A binder at this site on the YcfA-like protein had to suit a mixed surface of helices and loops, where nonpolar side chains that favor burial lie among charged groups and backbone atoms that need polar partners.

Target sequence: MAVNNFIVTFASSNEDKVFFKRTKIMKYSELYRKLKKAGCFLLRHGGRHDIWSNPANGKSAVVPRHGTGEVPQGTLKSIYQELGL

Starting nanobody (VHH): EVQLVESGGGLVEAGGSLRLSCVASGLTSPLNSMAWFRQVPGQEREFVSHINWVVDTTYYADSVKGRFTISRDNAKNAMYLQMNELKPDDTAVYYCAAVTRTPRDPYSPEGYSFWGQGTQVTVSS

Computed backbone of the complex, before any changes:
Amino acid sequence: MAVNNFIVTFASSNEDKVFFKRTKIMKYSELYRKLKKAGCFLLRHGGRHDIWSNPANGKSAVVPRHGTGEVPQGTLKSIYQELGL
Amino acid sequence: EVQLVESGGGLVEAGGSLRLSCVASGLTSPLNSMAWFRQVPGQEREFVSHINWVVDTTYYADSVKGRFTISRDNAKNAMYLQMNELKPDDTAVYYCAAVTRTPRDPYSPEGYSFWGQGTQVTVSS
Repeated sequence: MAVNNFIVTFASSNEDKVFFKRTKIMKYSELYRKLKKAGCFLLRHGGRHDIWSNPANGKSAVVPRHGTGEVPQGTLKSIYQELGL
Repeated sequence: EVQLVESGGGLVEAGGSLRLSCVASGLTSPLNSMAWFRQVPGQEREFVSHINWVVDTTYYADSVKGRFTISRDNAKNAMYLQMNELKPDDTAVYYCAAVTRTPRDPYSPEGYSFWGQGTQVTVSS
């Protein structure tokens, strides 16, 4: 019951519009720092991607390794969703 | 001692608006997340909205999506809930909740360590 509500809330919220209005560009280096601050950690290095884990909920996400690169808004949202942030 | 203080509740006619505030004080660790829950007597607390204090993501229960907006003021450790197009079914005591570590389930009351006393919202038809 509650699981479906969480998923639907995630998919269709007004936060998408708020994201667009903010227009701040986040670099991957900042994303990595925020993931650590949010309690996530780098679980494993891959080729061009790393696996990050959220130990509080057991979720993980594949995160590109691009230090100075800019994070597309859709990629940022997907990474946060996959980690349960 | 950590304290969460809600304000802004009251009586409003259906279709009206209210703005709830919650201010956190006495924190010894940085906030991770804050949320609004609501409760009708005889029922369990129901998730309303959540904001992650670290990454600024927000989430809403389906029943309030599009009508309610959660926001924050980091400098004041304050969270707000703008409630528009209120319906009689929104009548409840609204609780502010907070936690200083990543919750396993941010949509469950068990994910939160600190709670306010609640503020009554009553929507008349």

Every structure and every change in binding described here came from a computational model, and none was measured. Residues are numbered sequentially along each chain, without an antibody numbering scheme.

Predicted binding strength for the Val55Arg and Ser108Gly variant seemed far lower than for the running best, then the starting design. Val55 in CDR2 had rested against the target's Tyr80 and Leu85, while Ser108 in CDR3 had no stable contact. The variant could not be placed reliably. A long, charged side chain plausibly suited that nonpolar patch poorly, though the glycine may also have loosened CDR3.

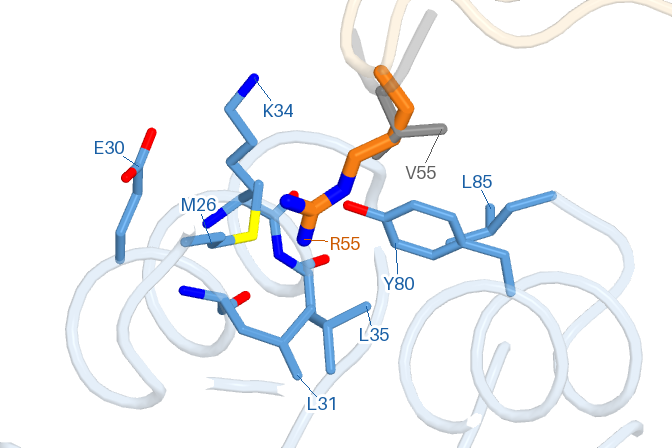
Val55Arg is laid onto the earlier pose near target Lys34, Tyr80 and Leu85, with the old side chain gray, the new one orange and target residues blue. Dashes in these pictures mark polar contacts in a single prediction; the description keeps to bonds found in a majority of the models.

The Asn32Gly and Asn52Leu variant was predicted to engage the target far less strongly than the running best did. Asn32 in CDR1 had only grazed target Ala38, and Asn52 in CDR2 had only grazed target Leu85. Such light contacts did not explain why no dependable binding position emerged.

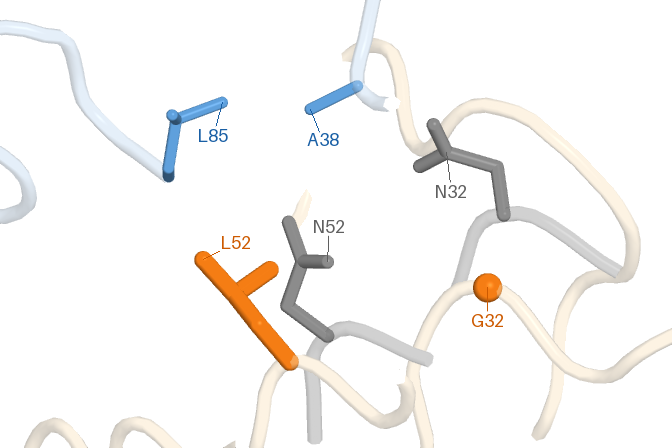
Asn52Leu and Asn32Gly are shown with target Ala38 and Leu85.

What Tyr59Pro produced in the model was much weaker binding. Tyr59 in CDR2 had both packed against the target's C-terminal Leu85 and hydrogen-bonded to its backbone. Proline lacks the aromatic ring and hydroxyl and constrains the main chain, any of which could explain why the binder lost its defined position.

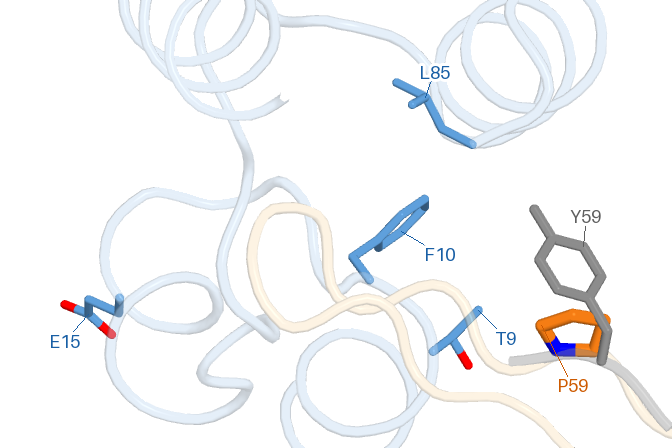
Tyr59Pro is shown with target Thr9, Phe10, Glu15 and Leu85.

When Thr102Asn and Pro103Leu were introduced into CDR3 of the running best, predicted binding improved. Thr102 had hydrogen-bonded to the backbone of target Ala38 and leaned on target Ala56. Asn102 instead bonded to the target's Gly39 backbone and Asn54, and packed against its Gly39 and Ala56. Binder position 103 brushed target Ala56 before and after. The pose shifted, bringing binder Thr57 against target Leu85. An amide that both donates and accepts hydrogen bonds may have suited this polar spot, but neither mutation was tested alone. Both were carried forward.

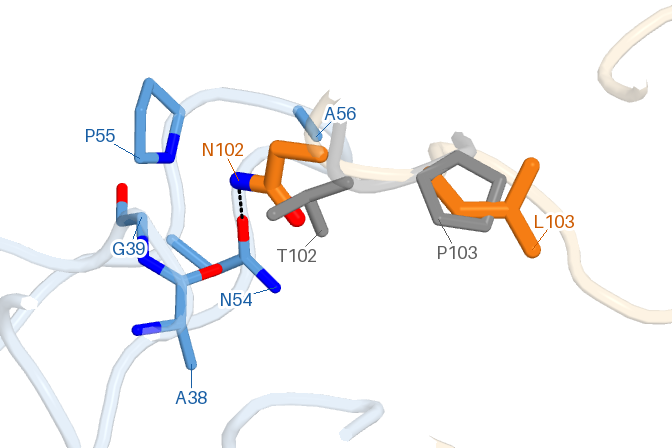
Thr102Asn and Pro103Leu are shown with target Ala38, Gly39, Asn54 and Ala56.

Computed binding strength for the Tyr59Ile and Asn102Tyr variant seemed far lower than for the running best. Isoleucine could not supply the old tyrosine's hydroxyl near target Leu85, and a bulky ring replaced the amide that had bonded to target Gly39 and Asn54. Either change might account for the absence of a credible complex.

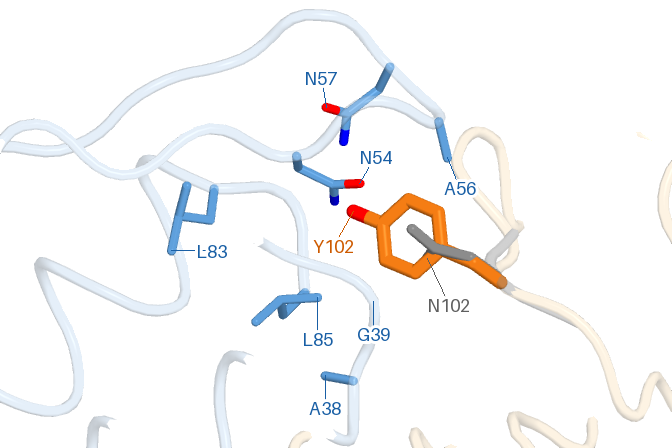
Asn102Tyr is laid onto the earlier pose near target Gly39, Asn54 and Ala56.

The Thr57Ile and Leu103Phe variant engaged the target far less strongly in the model than the running best did. Thr57 in CDR2 had lain against target Tyr80 and Leu85 and hydrogen-bonded to the latter's backbone, whereas Leu103 had scarcely reached target Ala56. The variant's placement was uncertain. Loss of the threonine hydroxyl was a plausible cause, as was added bulk at either position.

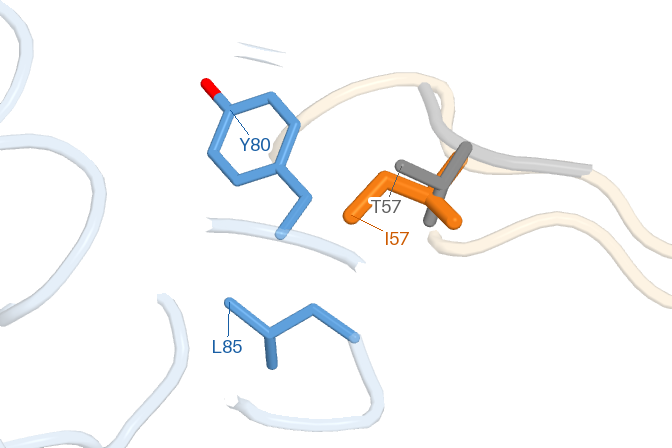
Thr57Ile is laid onto the earlier pose beside target Tyr80 and Leu85.

What Tyr59Leu and Arg104Tyr produced was much weaker predicted binding. Tyr59 had held target Leu85 through packing and a hydrogen bond, and Arg104 in CDR3 had rested on target Ala56. No trustworthy pose remained. This further loss with a nonpolar residue at binder position 59 hinted that hydrophobicity alone was insufficient there, although Arg104Tyr could have contributed.

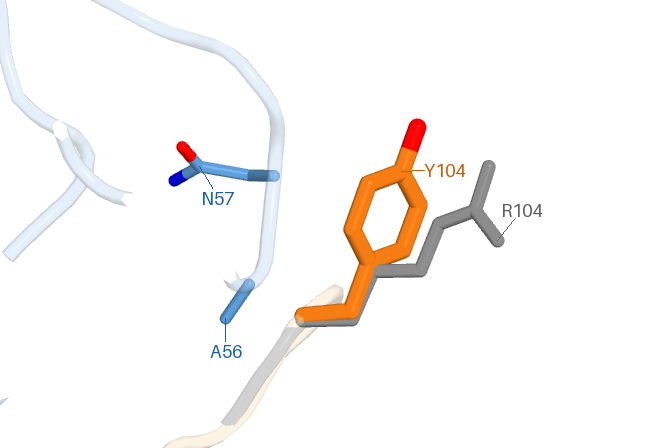
Arg104Tyr is laid onto the earlier pose beside target Ala56 and Asn57.

When Asn32Tyr and Val55Ile were introduced into the running best, modelled binding declined. Tyr32 turned a glancing contact with target Ala38 into packing and a hydrogen bond to its backbone, and Ile55 kept the valine's contacts with target Tyr80 and Leu85. The contacts did not explain the decline.

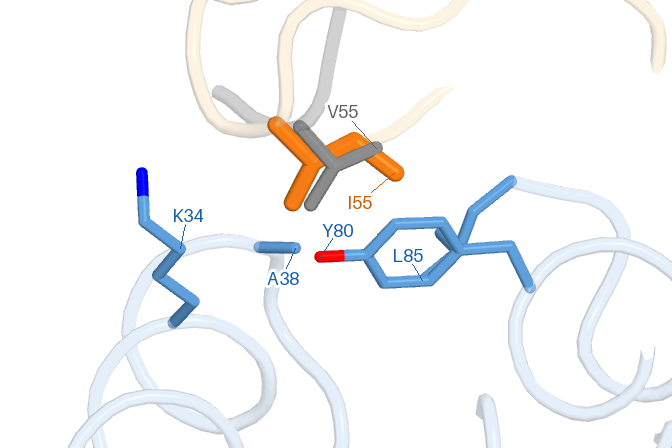
Val55Ile is shown with target Lys34, Ala38, Tyr80 and Leu85.

Predicted binding strength for the Val55Ile and Asn102Tyr variant seemed far lower than for the running best. Val55 had met target Tyr80 and Leu85, and Asn102 had bonded to target Gly39 and Asn54, but their replacements could not be located with confidence. Ile55 had allowed a defined pose in the preceding variant, so suspicion fell mainly on Tyr102, perhaps too large for the amide's place.

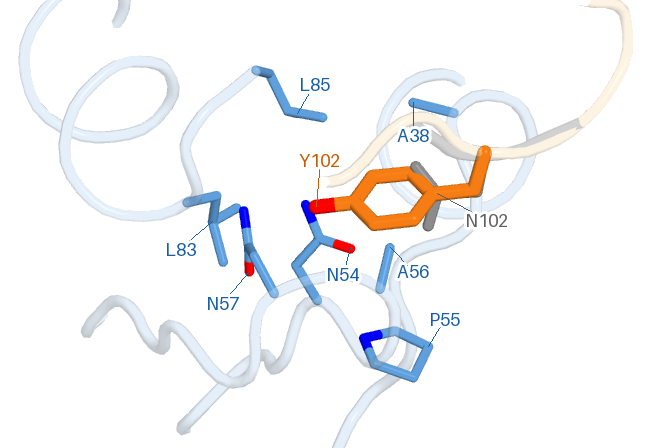
Asn102Tyr is laid onto the earlier pose near target Ala38, Asn54 and Ala56.

The Leu103Phe and Arg104Gly variant was predicted to engage the target far less strongly than the running best did. Leu103 had skimmed target Ala56 and Arg104 had packed against it, and afterward the binder had no clear position. Glycine may have removed that packing and made CDR3 too flexible, but Phe103, present in an earlier large loss, was also suspect.

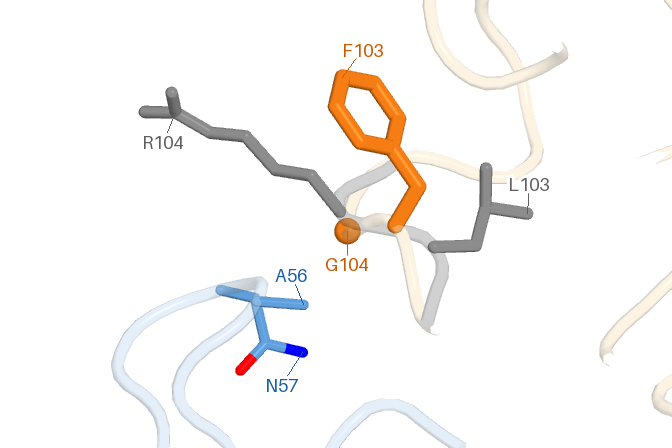
Arg104Gly and Leu103Phe are shown with target Ala56 and Asn57.

What Val54Ile and Pro106Lys produced was tighter computed binding. Ile54 in CDR2 did what valine had done in the running best, packing against target Lys37 and Ala38 and bonding through its own backbone to target Lys34. In CDR3, Pro106 had made no lasting contact, whereas Lys106 hydrogen-bonded to the backbone of target Gly84. A flexible, positively charged donor may have suited the carbonyls near the target's C-terminus. Both mutations were carried forward, their contributions unresolved by this variant.

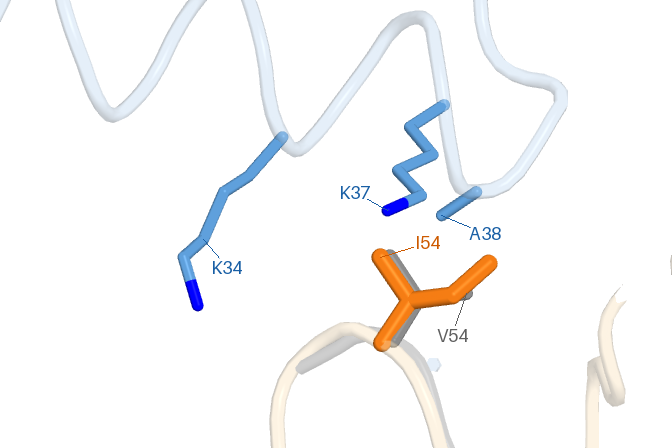
Val54Ile is shown with target Lys34, Lys37 and Ala38.

When Tyr59Arg and Asn102Thr were introduced into the running best, predicted binding held about steady. Arg59 kept the hydrogen bond to the target's Leu85 backbone but packed against target Asp16 and Val18, forming a salt bridge with that aspartate and a hydrogen bond to its backbone. Thr102 retained target Ala56 and lost target Gly39 and Asn54. In the shifted pose, binder Thr57 traded packing on target Leu85 for target Val18 and Phe20, and binder Thr58 paired backbones with target Phe19. Gains and losses may have cancelled, and neither mutation was kept.

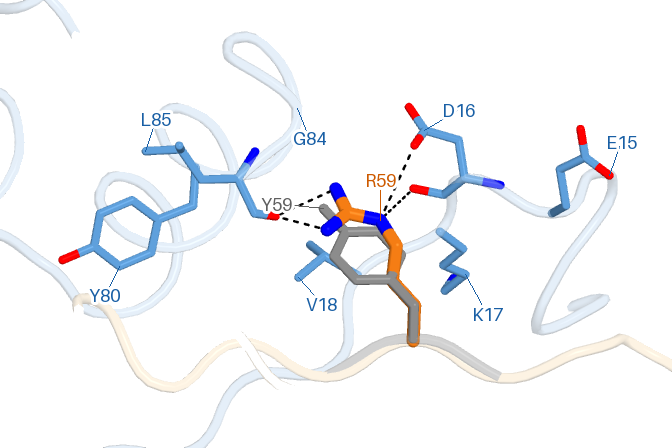
Tyr59Arg is shown near target Asp16, Val18 and Leu85, with the old binder laid onto the new pose.

Modelled binding strength for the Val55Pro variant seemed far lower than for the running best. Valine had fitted against target Tyr80 and Leu85, and with proline no reliable arrangement was found. Since proline is also nonpolar, its restricted backbone and missing amide hydrogen may have distorted CDR2.

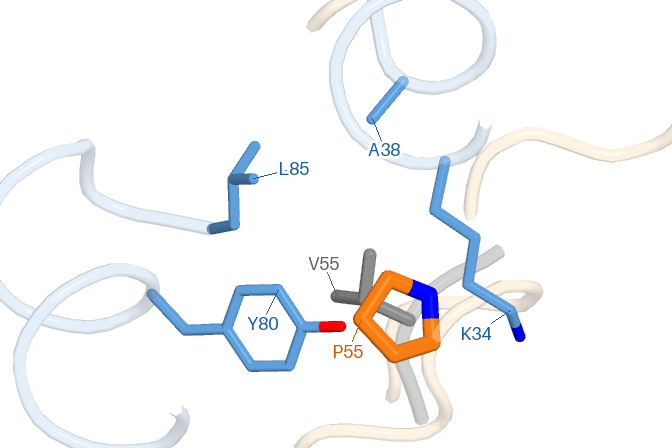
Val55Pro is laid onto the earlier pose near target Tyr80 and Leu85.

The Thr58Ala variant engaged the target more strongly in the model than the running best did. Thr58 in CDR2 had lacked a consistent contact, while Ala58 formed a backbone-to-backbone hydrogen bond with target Phe19. Binder Thr57 exchanged packing on target Leu85 for target Val18 and Phe20, and binder Tyr59 gained target Lys17. Because the new bond used only main-chain atoms, the smaller side chain probably helped by letting CDR2 settle against this target loop. The mutation was carried forward.

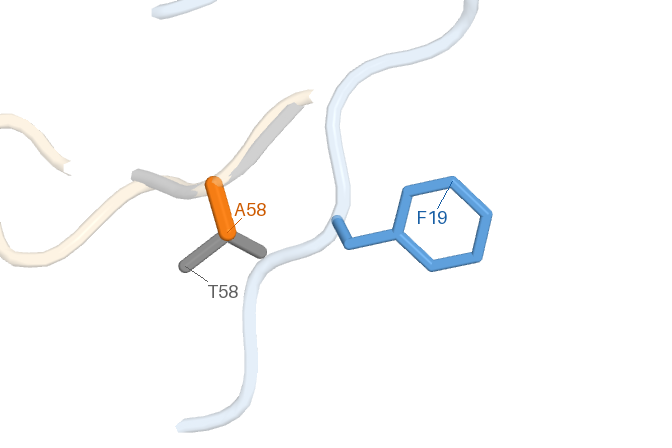
Thr58Ala is shown beside target Phe19, with the old binder laid onto the new pose.

What Ile54Val produced was essentially unaltered predicted binding. Valine preserved the backbone bond to target Lys34 and the packing against target Lys37 and Ala38. The extra carbon thus seemed dispensable, which suggested that Pro106Lys had driven the earlier joint gain. The running best kept Ile54.

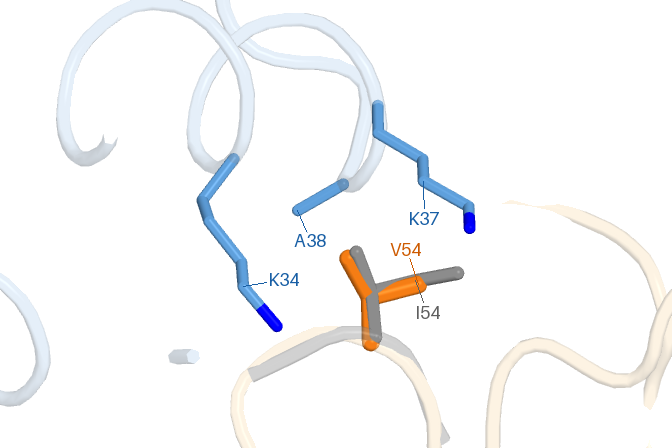
Ile54Val is shown with target Lys34, Lys37 and Ala38.

When Val55Ala and Arg104Lys were introduced into the running best, computed binding declined. Ala55 still met target Tyr80 but no longer reached target Leu85. Lys104 only brushed target Ala56 and Asn57, where arginine had packed on the alanine. New packing of binder Asn52 on target Leu85 and binder Ile54 on target Lys34 apparently did not make up for the two smaller side chains.

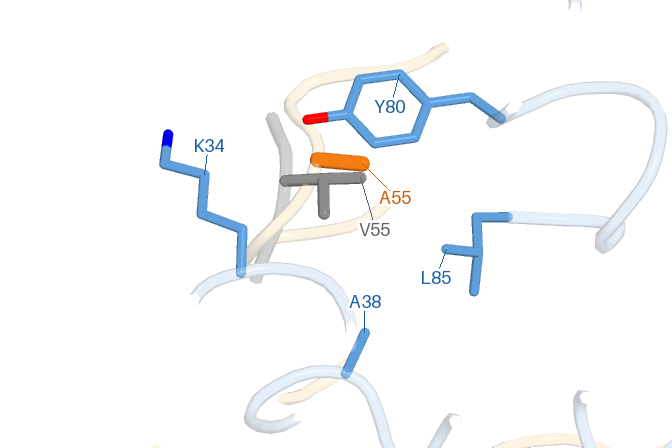
Val55Ala is shown with target Lys34, Ala38, Tyr80 and Leu85.

Predicted binding strength for the Asn32Gln and Ile54Val variant seemed level with the running best. The longer Gln32 replaced a faint contact with target Ala38 by a hydrogen bond to the target's Lys37 backbone, and Val54 matched the isoleucine's contacts. The new bond may merely have replaced one to water. Neither mutation was retained.

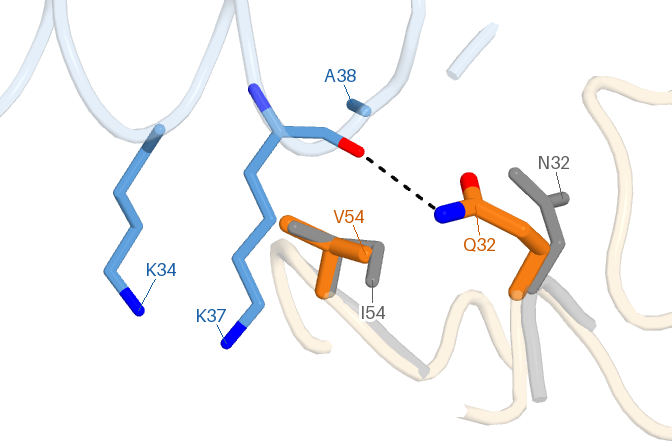
Ile54Val and Asn32Gln are shown with target Lys34, Lys37 and Ala38.

The Ile54Val and Val99Thr variant was predicted to engage the target about as strongly as the running best did. Val54 again kept the contacts with target Lys34, Lys37 and Ala38. Position 99 in CDR3 had no persistent contact with either side chain, which probably explained its tolerance of a hydroxyl. The running best stayed as it was.

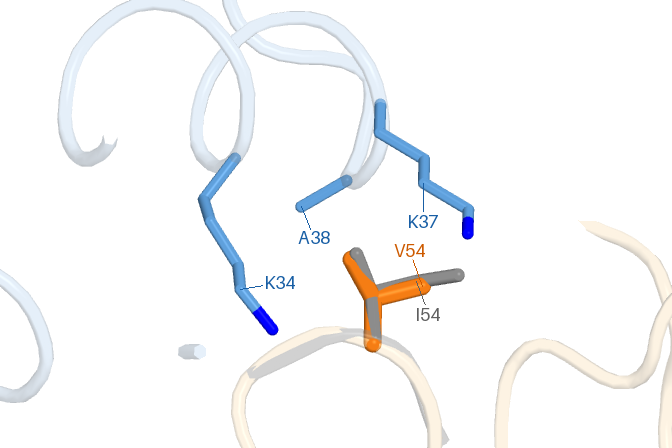
Ile54Val is shown beside target Lys34, Lys37 and Ala38.

What Glu110Ser produced in the model was practically unaltered binding. Neither glutamate nor serine at this CDR3 position held on to the target, so the charge appeared to matter little. The mutation was not adopted.

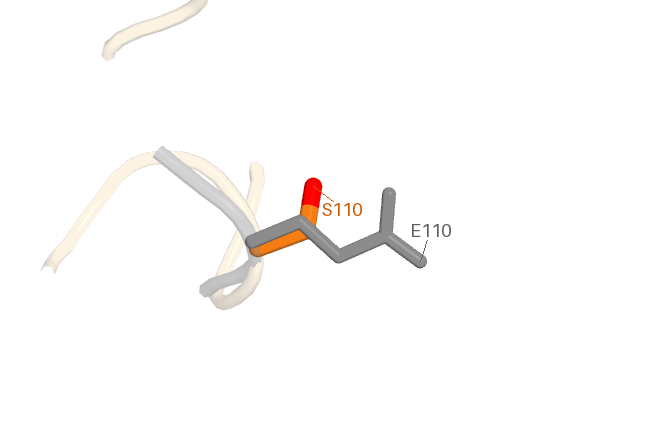
Glu110Ser is shown with no target residue close enough to be drawn.

The best design overall carried Val54Ile, Thr58Ala, Thr102Asn, Pro103Leu and Pro106Lys. It was predicted to bind far better than the starting design, with a confidently modelled interface.

Final sequence: EVQLVESGGGLVEAGGSLRLSCVASGLTSPLNSMAWFRQVPGQEREFVSHINWIVDTAYYADSVKGRFTISRDNAKNAMYLQMNELKPDDTAVYYCAAVTRNLRDKYSPEGYSFWGQGTQVTVSS

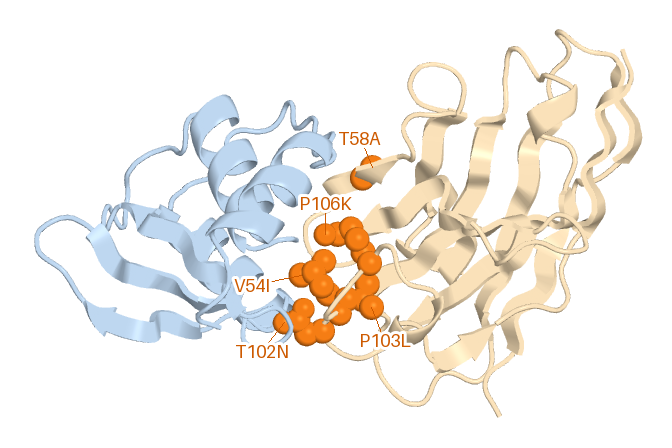
The whole final complex is shown with the target pale blue, the binder pale orange and the side chains that differ from the start as orange spheres.

The predictions favored a binder whose CDR2 combined compact packing with hydrogen bonds to the target's backbone. Binder position 54 took valine or isoleucine against target Lys37 and Ala38, and position 55 did best with valine against target Tyr80 and Leu85. Binder Thr57 and Tyr59 both bonded to the target's Leu85 backbone while packing along its loop from Asp16 to Phe20. A small alanine at binder position 58 favored backbone pairing with target Phe19, on which the binder's framework Tyr60 also rested. In CDR3, the favored residues were Asn102 for its bond to target Asn54, Arg104 against target Ala56, and Lys106 as a donor to target Gly84, with binder Tyr107 lying against target Asp16.

The predictions argued most directly against proline at binder positions 55 and 59. From paired mutations, and so less certainly, they also disfavored a charged, larger or smaller residue at 55, aromatic rings at 102 through 104, a shorter side chain at 104, glycine at 32 together with leucine at 52, and side chains unable to hydrogen-bond at 57 or 59.